Recognition of the RelE surface by a series of nanobody variants

A surface that mixes charged and nonpolar groups poses a double problem: a binder must cover the greasy side chains without stranding the charges away from water or a partner. The bacterial mRNA interferase RelE presented such a site, with lysines and glutamates set among hydrophobic residues on a helical face and a neighboring strand.

The target sequence was: MSGKKSGSEGVYTLKFLGKALQDLKKIDFPFQKIIKEKLLILAENPDILKNNITRLSGTDEDYFRLRVGNYRVVFEKKDEQLLILVIRIGHRREVYR

The starting nanobody (VHH) was: EVQLVESGGGLVQPGRSLTLSCAASGFAVSDSVMGWYRQAPGKQRELVAAIVLDELAYADSVKGRFTISRDNAKNSIYLQMNSLRPEDTALYYCAKLELVGTVDSIVIPRKYWGQGTQVTVSS

This is the structural model for those sequences.
Amino acid sequence: MSGKKSGSEGVYTLKFLGKALQDLKKIDFPFQKIIKEKLLILAENPDILKNNITRLSGTDEDYFRLRVGNYRVVFEKKDEQLLILVIRIGHRREVYR
Amino acid sequence: EVQLVESGGGLVQPGRSLTLSCAASGFAVSDSVMGWYRQAPGKQRELVAAIVLDELAYADSVKGRFTISRDNAKNSIYLQMNSLRPEDTALYYCAKLELVGTVDSIVIPRKYWGQGTQVTVSS
């Protein structure tokens, strides 16, 4: 078998935690659409959005933050399952989290 | 009604350039998530360039060499491919991506494809 399987190949399944769905539904529709569209691209190939992604340090989990305009999407990337799990969605100026 | 027609592929030597074109009909490219995918023999189709919210994004393997662009007046997108390498040999597809909905918290995508245009880079 040539090559390592340390990186992800293929398209990820995109899933929202219940709280993330609630976050999304509070957002005005045009921005909901924009957030969902960026998440589709993220699932197709996370490398494409690399410049908009920040790894969140200070935890044991592989948590990441995707920038979408004035919004931030916190997600976990589960490579073994080819799953992107959206945990929270918030406005960049959210100071009371 | 969604139609995507790719053109501009061909056989070229390493180091040369090609421009791929994609004419779209049945929707406005300005309102859509558009991208270029490629599929090399024996490999999965991969997204290499995309236009999202007027932002351009590229996979690391093509960054600095490929440029995606959009002409709203012609309802078209393009892929300028410079410094071509044998590894770029693939069938290239123009794609429109949209979200159909969410079922049980799982996002359901829809992808529309053209028939593809072959790019072969060989010495």

Every structure and effect reported here came from computational modelling of the interface, not from measurement. Numbering runs sequentially along each chain, without an antibody scheme. Residues of RelE are marked as the target's, and all others belong to the binder. Each design was built on and compared with the best design so far, and edits were carried forward only where stated.

1. V33F enlarged a CDR1 valine that rested against target E37 and I41. Its effect on binding was evaluated, and the prediction was strongly unfavorable. The nanobody could not be placed with confidence, so no contacts were available to explain the loss. A rigid ring may have been too bulky this close to the helix.

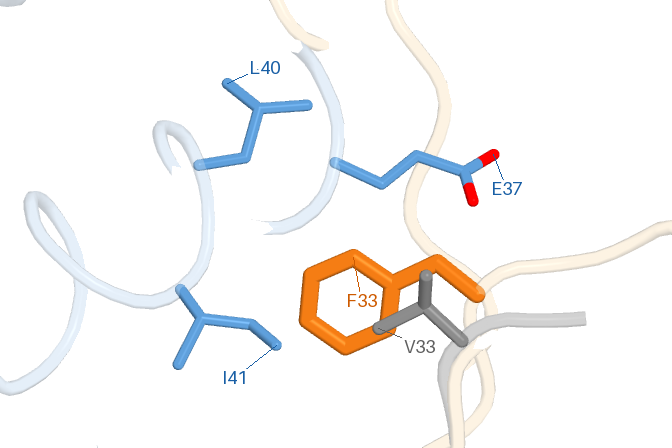
V33F beside target E37, L40 and I41, with the old side chain gray, the new one orange and target residues blue. In every panel, a dashed line is a polar contact in that particular model; the text goes by what most predictions agree on, which may be fewer bonds.

2. A50I replaced a CDR2 alanine that only grazed target I41. In the model, the edit seemed to hurt binding badly. No reliable arrangement of the complex emerged, perhaps because a branched side chain could not fit where a methyl group had been.

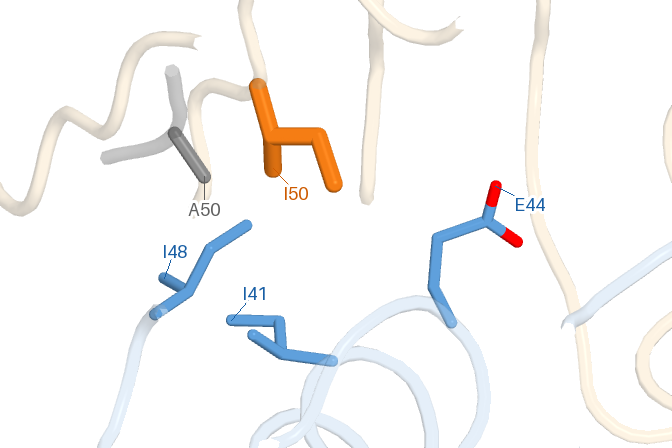
A50I beside target I41, E44 and I48.

3. L53I moved the branch point of a CDR2 leucine lying against target I34. It was likely a wash for predicted binding. Isoleucine kept that contact, and V52 added one with target E37. Either isomer apparently supplied enough nonpolar surface.

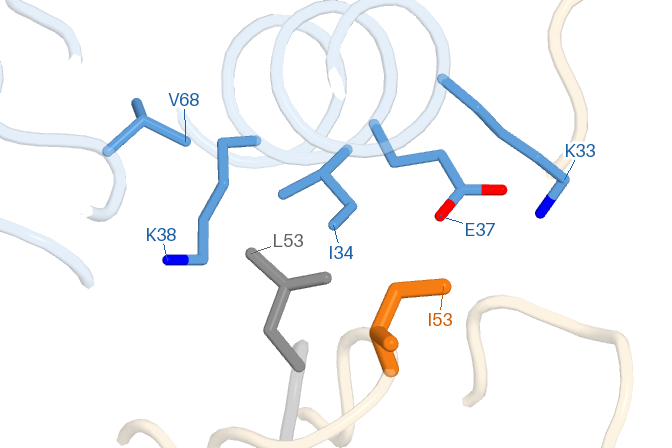
L53I near target K33, I34, E37 and K38.

4. I106L altered a CDR3 isoleucine that leaned on target K15. The computed verdict on binding was neutral. Leucine met the same lysine, although S105 stopped packing against it. The exact branching at position 106 seemed to matter little.

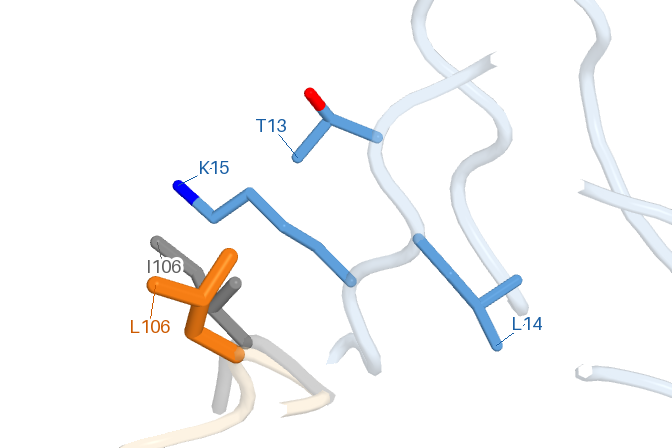
I106L beside target T13, L14 and K15.

5. L97K+K111R changed two CDR3 residues that both touched target E44, with K111 also forming a salt bridge to it. The pair appeared to damage predicted binding severely, and the model settled on no trustworthy complex. Crowding two positive charges around one glutamate while removing leucine packing may have been costly, but neither edit was tested alone.

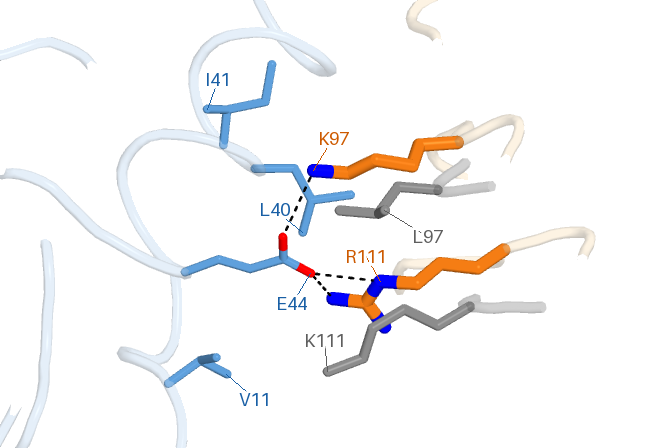
L97K+K111R near target V11, L40, I41 and E44.

6. L99F replaced a CDR3 leucine in contact with target K36 and L40. It was predicted to be a large improvement and was carried forward. Phenylalanine retained both partners and reached target F16, which T102 now touched as well. The broader ring probably joined the nonpolar surfaces of helix and strand into one cluster.

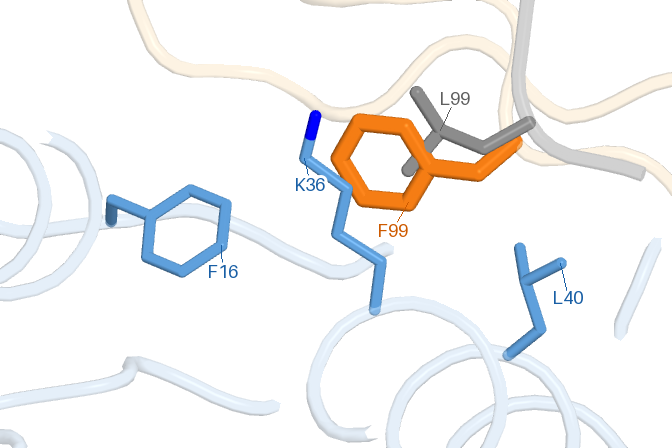
L99F among target F16, K36 and L40.

7. I106S put a small polar residue where isoleucine had lain along target K15. The prediction for binding was strongly unfavorable. Serine still touched the lysine and P109 gained contact with target L40, so the contacts alone did not explain the loss. Since leucine had been tolerated, nonpolar bulk against the lysine's hydrocarbon stem was plausibly what mattered.

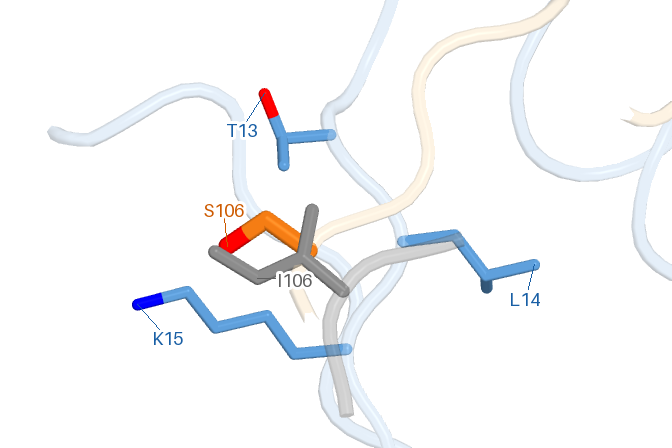
I106S beside target T13, L14 and K15.

8. E55W+I106E removed a CDR2 glutamate salt-bridged to target K38 and the isoleucine beside target K15. Together the edits seemed to hurt modelled binding. W55 lay against target K38, I41 and L49, E106 met target T13 and K15, and V52 exchanged target K38 for E37. The wider contact may not have repaid the lost ion pair or the reduced hydrophobicity at 106.

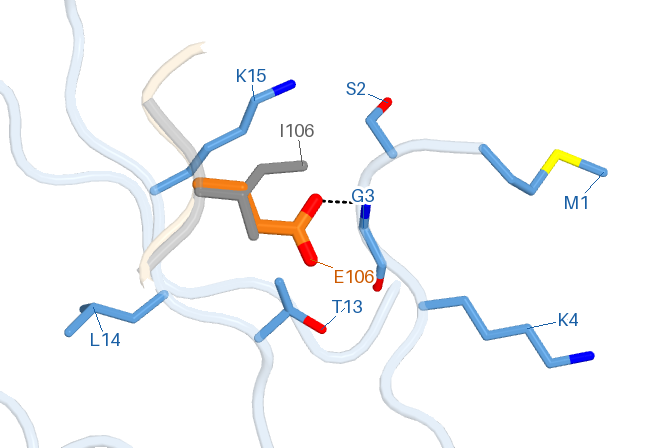
I106E near target T13, L14, K15 and the N-terminal residues M1 to K4.

9. V107L lengthened a CDR3 valine that shared a backbone hydrogen bond with target L14 and nestled against target L14 and F16. It was likely a major setback for predicted binding. Leucine preserved these interactions, but the nanobody shifted, and F99 left target F16 and K36 for target L14. The extra carbon probably disturbed the cluster around that ring, and new helix contacts from V33 and V52 did not compensate.

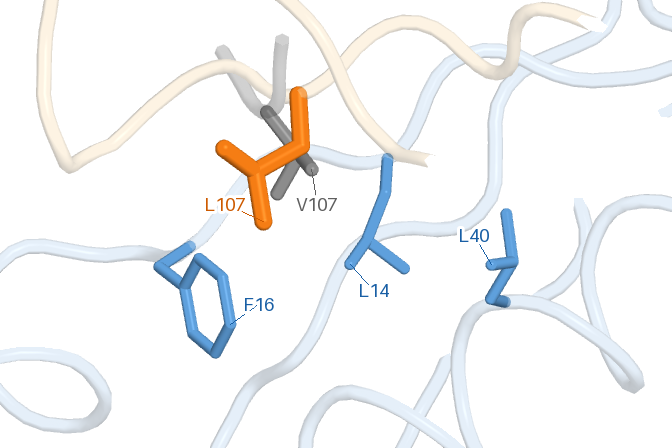
V107L among target L14, F16 and L40.

10. V33L lengthened the CDR1 valine facing target E37 and I41. The computed effect on binding was favorable, and the edit was kept. Leucine held both contacts and added target L40, which L97 ceased to touch. A flexible aliphatic chain apparently filled space that valine left open and that phenylalanine could not use.

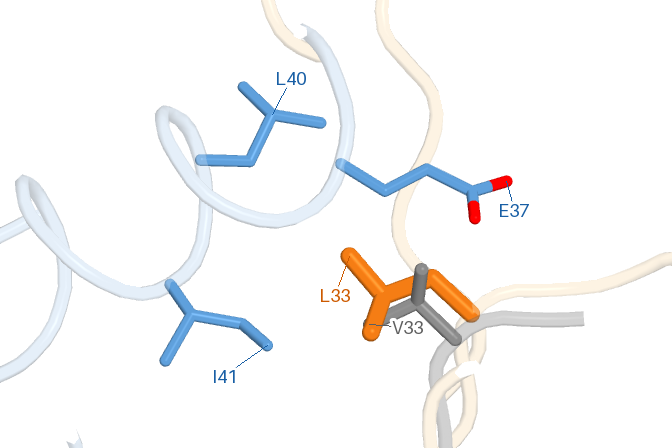
V33L beside target E37, L40 and I41.

11. A57F enlarged a CDR2 alanine that by then only brushed target I48. The edit seemed not to matter for predicted binding. The ring spread over target K38, I41, I48 and L49, but backbone hydrogen bonds from L47 to target N45 and from D60 to target D47 disappeared, as did V52's contact with target K38. Gains and losses may have cancelled.

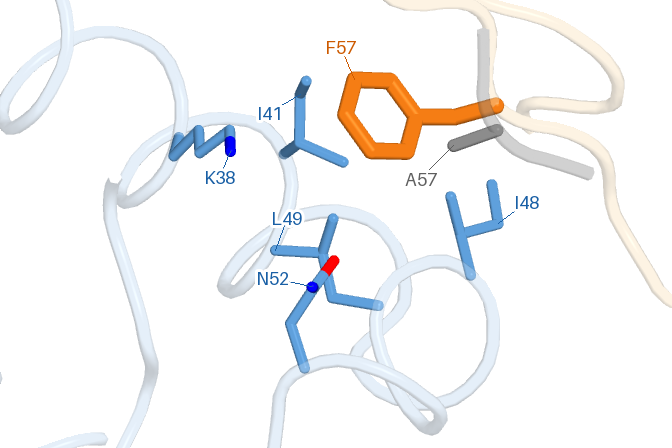
A57F near target K38, I41, I48 and L49.

12. F99G+S105N removed the ring touching target F16, K36 and L40, and replaced a CDR3 serine that contacted target K15 and hydrogen-bonded to the backbone of target F16. A large setback was predicted. N105 maintained the hydrogen bonding, whereas G99 scarcely reached target L40 and T102 lost target F16. A cavity left by the ring was a plausible cause, though the edits were not separated.

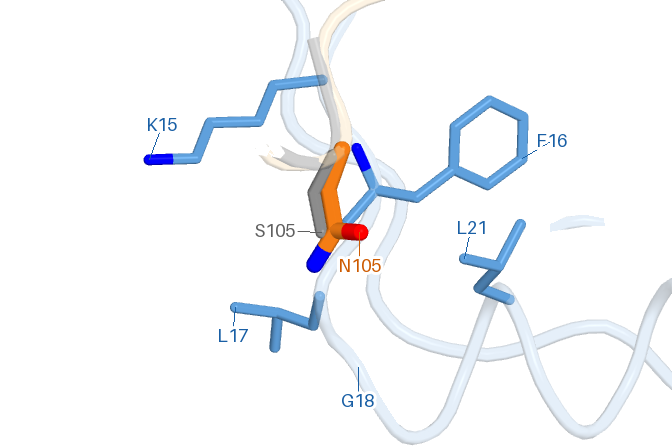
S105N near target K15, F16, L17, G18 and L21.

13. V52L+A59T changed two CDR2 residues, a valine against target K38 and I41 and an alanine at the fringe of target N45, D47 and I48. The predicted effect on binding was neutral. L52 met target E37 instead, T59 remained peripheral, and D60 lost contact with target D47. That separation cost a hydrogen bond but parted two negative charges, possibly an even trade.

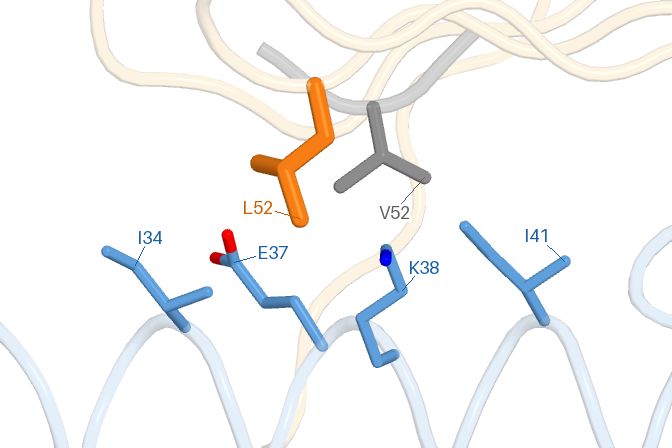
V52L near target I34, E37, K38 and I41.

14. V52A+F99H trimmed the valine beside target K38 and I41 and replaced the phenylalanine spanning target F16, K36 and L40. The combination appeared to weaken computed binding greatly. A52 hardly touched target E37 and H99 retained only target K36, although L53 gained contacts with target K33 and E37. A smaller, polar ring probably suited the hydrophobic patch poorly, and the shorter residue at 52 may have contributed.

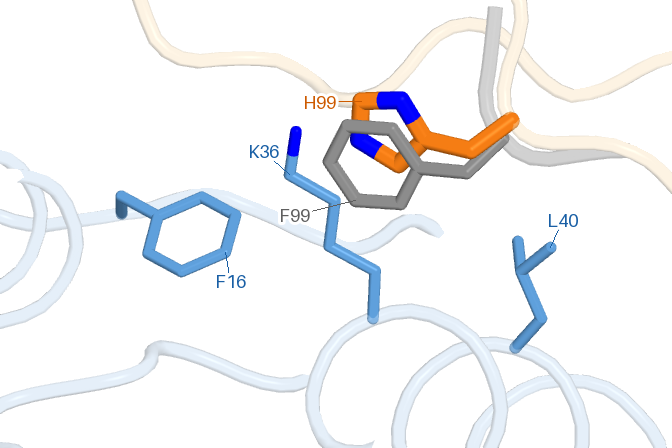
F99H among target F16, K36 and L40.

15. L97Y introduced an aromatic ring at the CDR3 leucine adjoining target E44. It was likely a severe setback for modelled binding. Tyrosine touched target I41 as well as E44, but the backbone hydrogen bonds from L47 to target N45 and from D60 to target D47 were lost. A57F had shed the same bonds without penalty, so crowding near the target glutamate may be the better explanation.

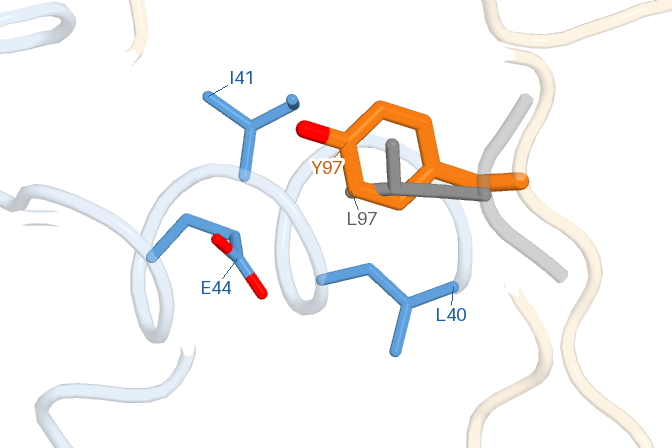
L97Y beside target L40, I41 and E44.

16. A50G+R110Q removed a methyl group now seated against target I41 and changed a CDR3 arginine that had no consistent partner. The computed verdict was strongly unfavorable. Neither new residue held a lasting target contact, and K111 no longer packed against target E44. Glycine may have left a gap or loosened CDR2, although an indirect role for the arginine could not be excluded.

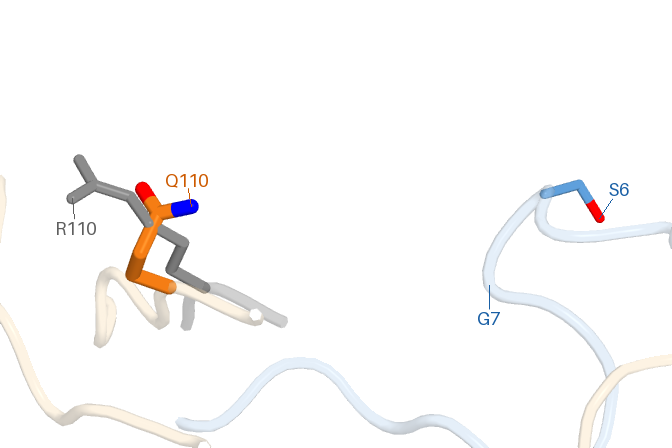
R110Q near target S6 and G7.

17. P109I replaced a CDR3 proline in glancing contact with target L40. It seemed to make no difference to predicted binding. Isoleucine settled against that leucine, while R110 and Y112 met target K5. The added packing may have been offset by bringing the positive arginine and lysine together.

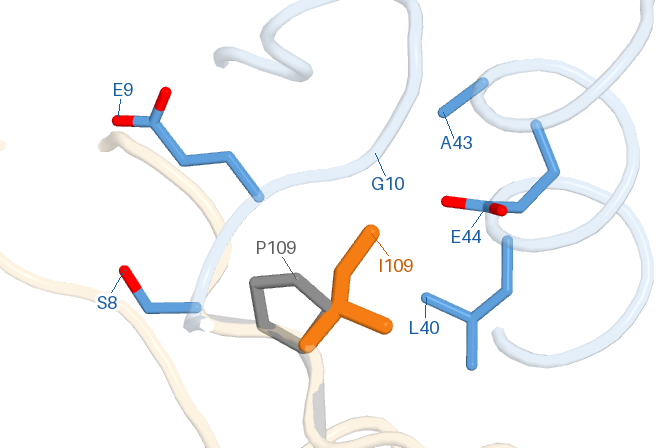
P109I near target S8, E9, G10, L40, A43 and E44.

18. T102V+S105G changed a CDR3 threonine resting on target F16 and the serine that touched target K15 and hydrogen-bonded to the backbone of target F16. The pair was predicted to be an improvement and was retained. V102 contacted target L21 as well as F16, while G105 kept only the hydrogen bond between the two backbones. Exchanging a hydroxyl for a methyl probably suited this nonpolar patch, and glycine may have eased the loop's turn, but neither could be credited alone.

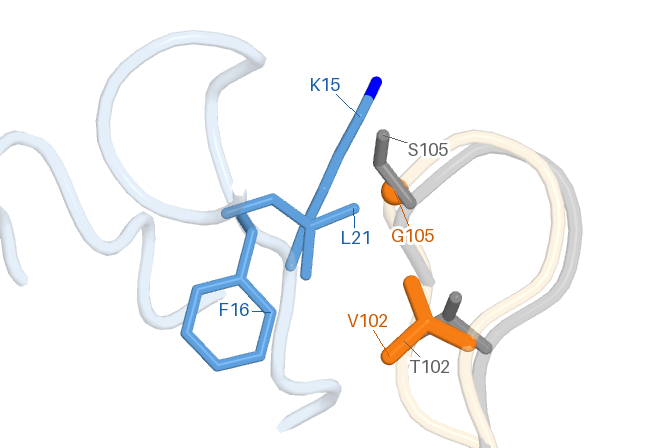
T102V+S105G beside target K15, F16 and L21.

The best design overall carried V33L+L99F+T102V+S105G. Its interface was modelled with confidence, and its predicted binding was far better than that of the starting nanobody.

Its sequence was: EVQLVESGGGLVQPGRSLTLSCAASGFAVSDSLMGWYRQAPGKQRELVAAIVLDELAYADSVKGRFTISRDNAKNSIYLQMNSLRPEDTALYYCAKLEFVGVVDGIVIPRKYWGQGTQVTVSS

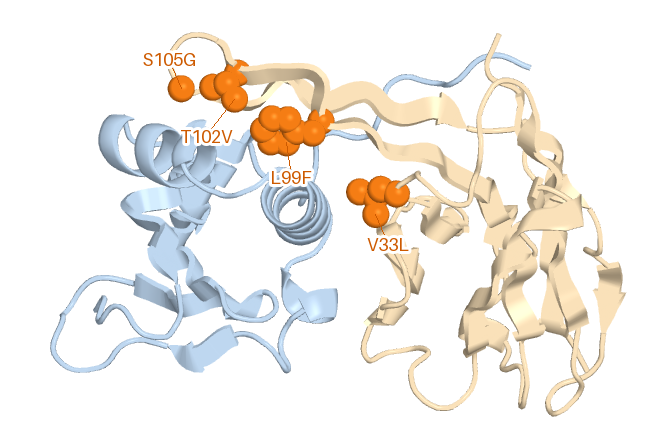
The final complex, with the target pale blue, the binder pale orange and the side chains that differ from the start shown as orange spheres.

Taken together, the predictions favored closely fitted nonpolar coverage of the target's helix and strand. Phenylalanine suited position 99, over target F16, K36 and L40, and leucine suited position 33, over target E37, L40 and I41. Valine at 102, tested only alongside glycine at 105, extended the coverage to target L21. Along the strand, the favored arrangement had backbone hydrogen bonds from positions 105 and 107 to target F16 and L14, isoleucine or leucine at 106, and valine at 107. Target charges kept polar partners in the final model: Y37 and K111 for target E44, E55 for target K38, and D60 for target K50.

The predictions disfavored excess bulk, whether phenylalanine at 33, isoleucine at 50, tyrosine at 97 or leucine at 107. They also disfavored serine at 106 and the combinations that stripped nonpolar surface from positions 50, 97 or 99. Larger side chains at 57 and 109 added contacts without predicted benefit, suggesting that this site rewarded a side chain of fitting size and polarity more than one that simply touched more of the target.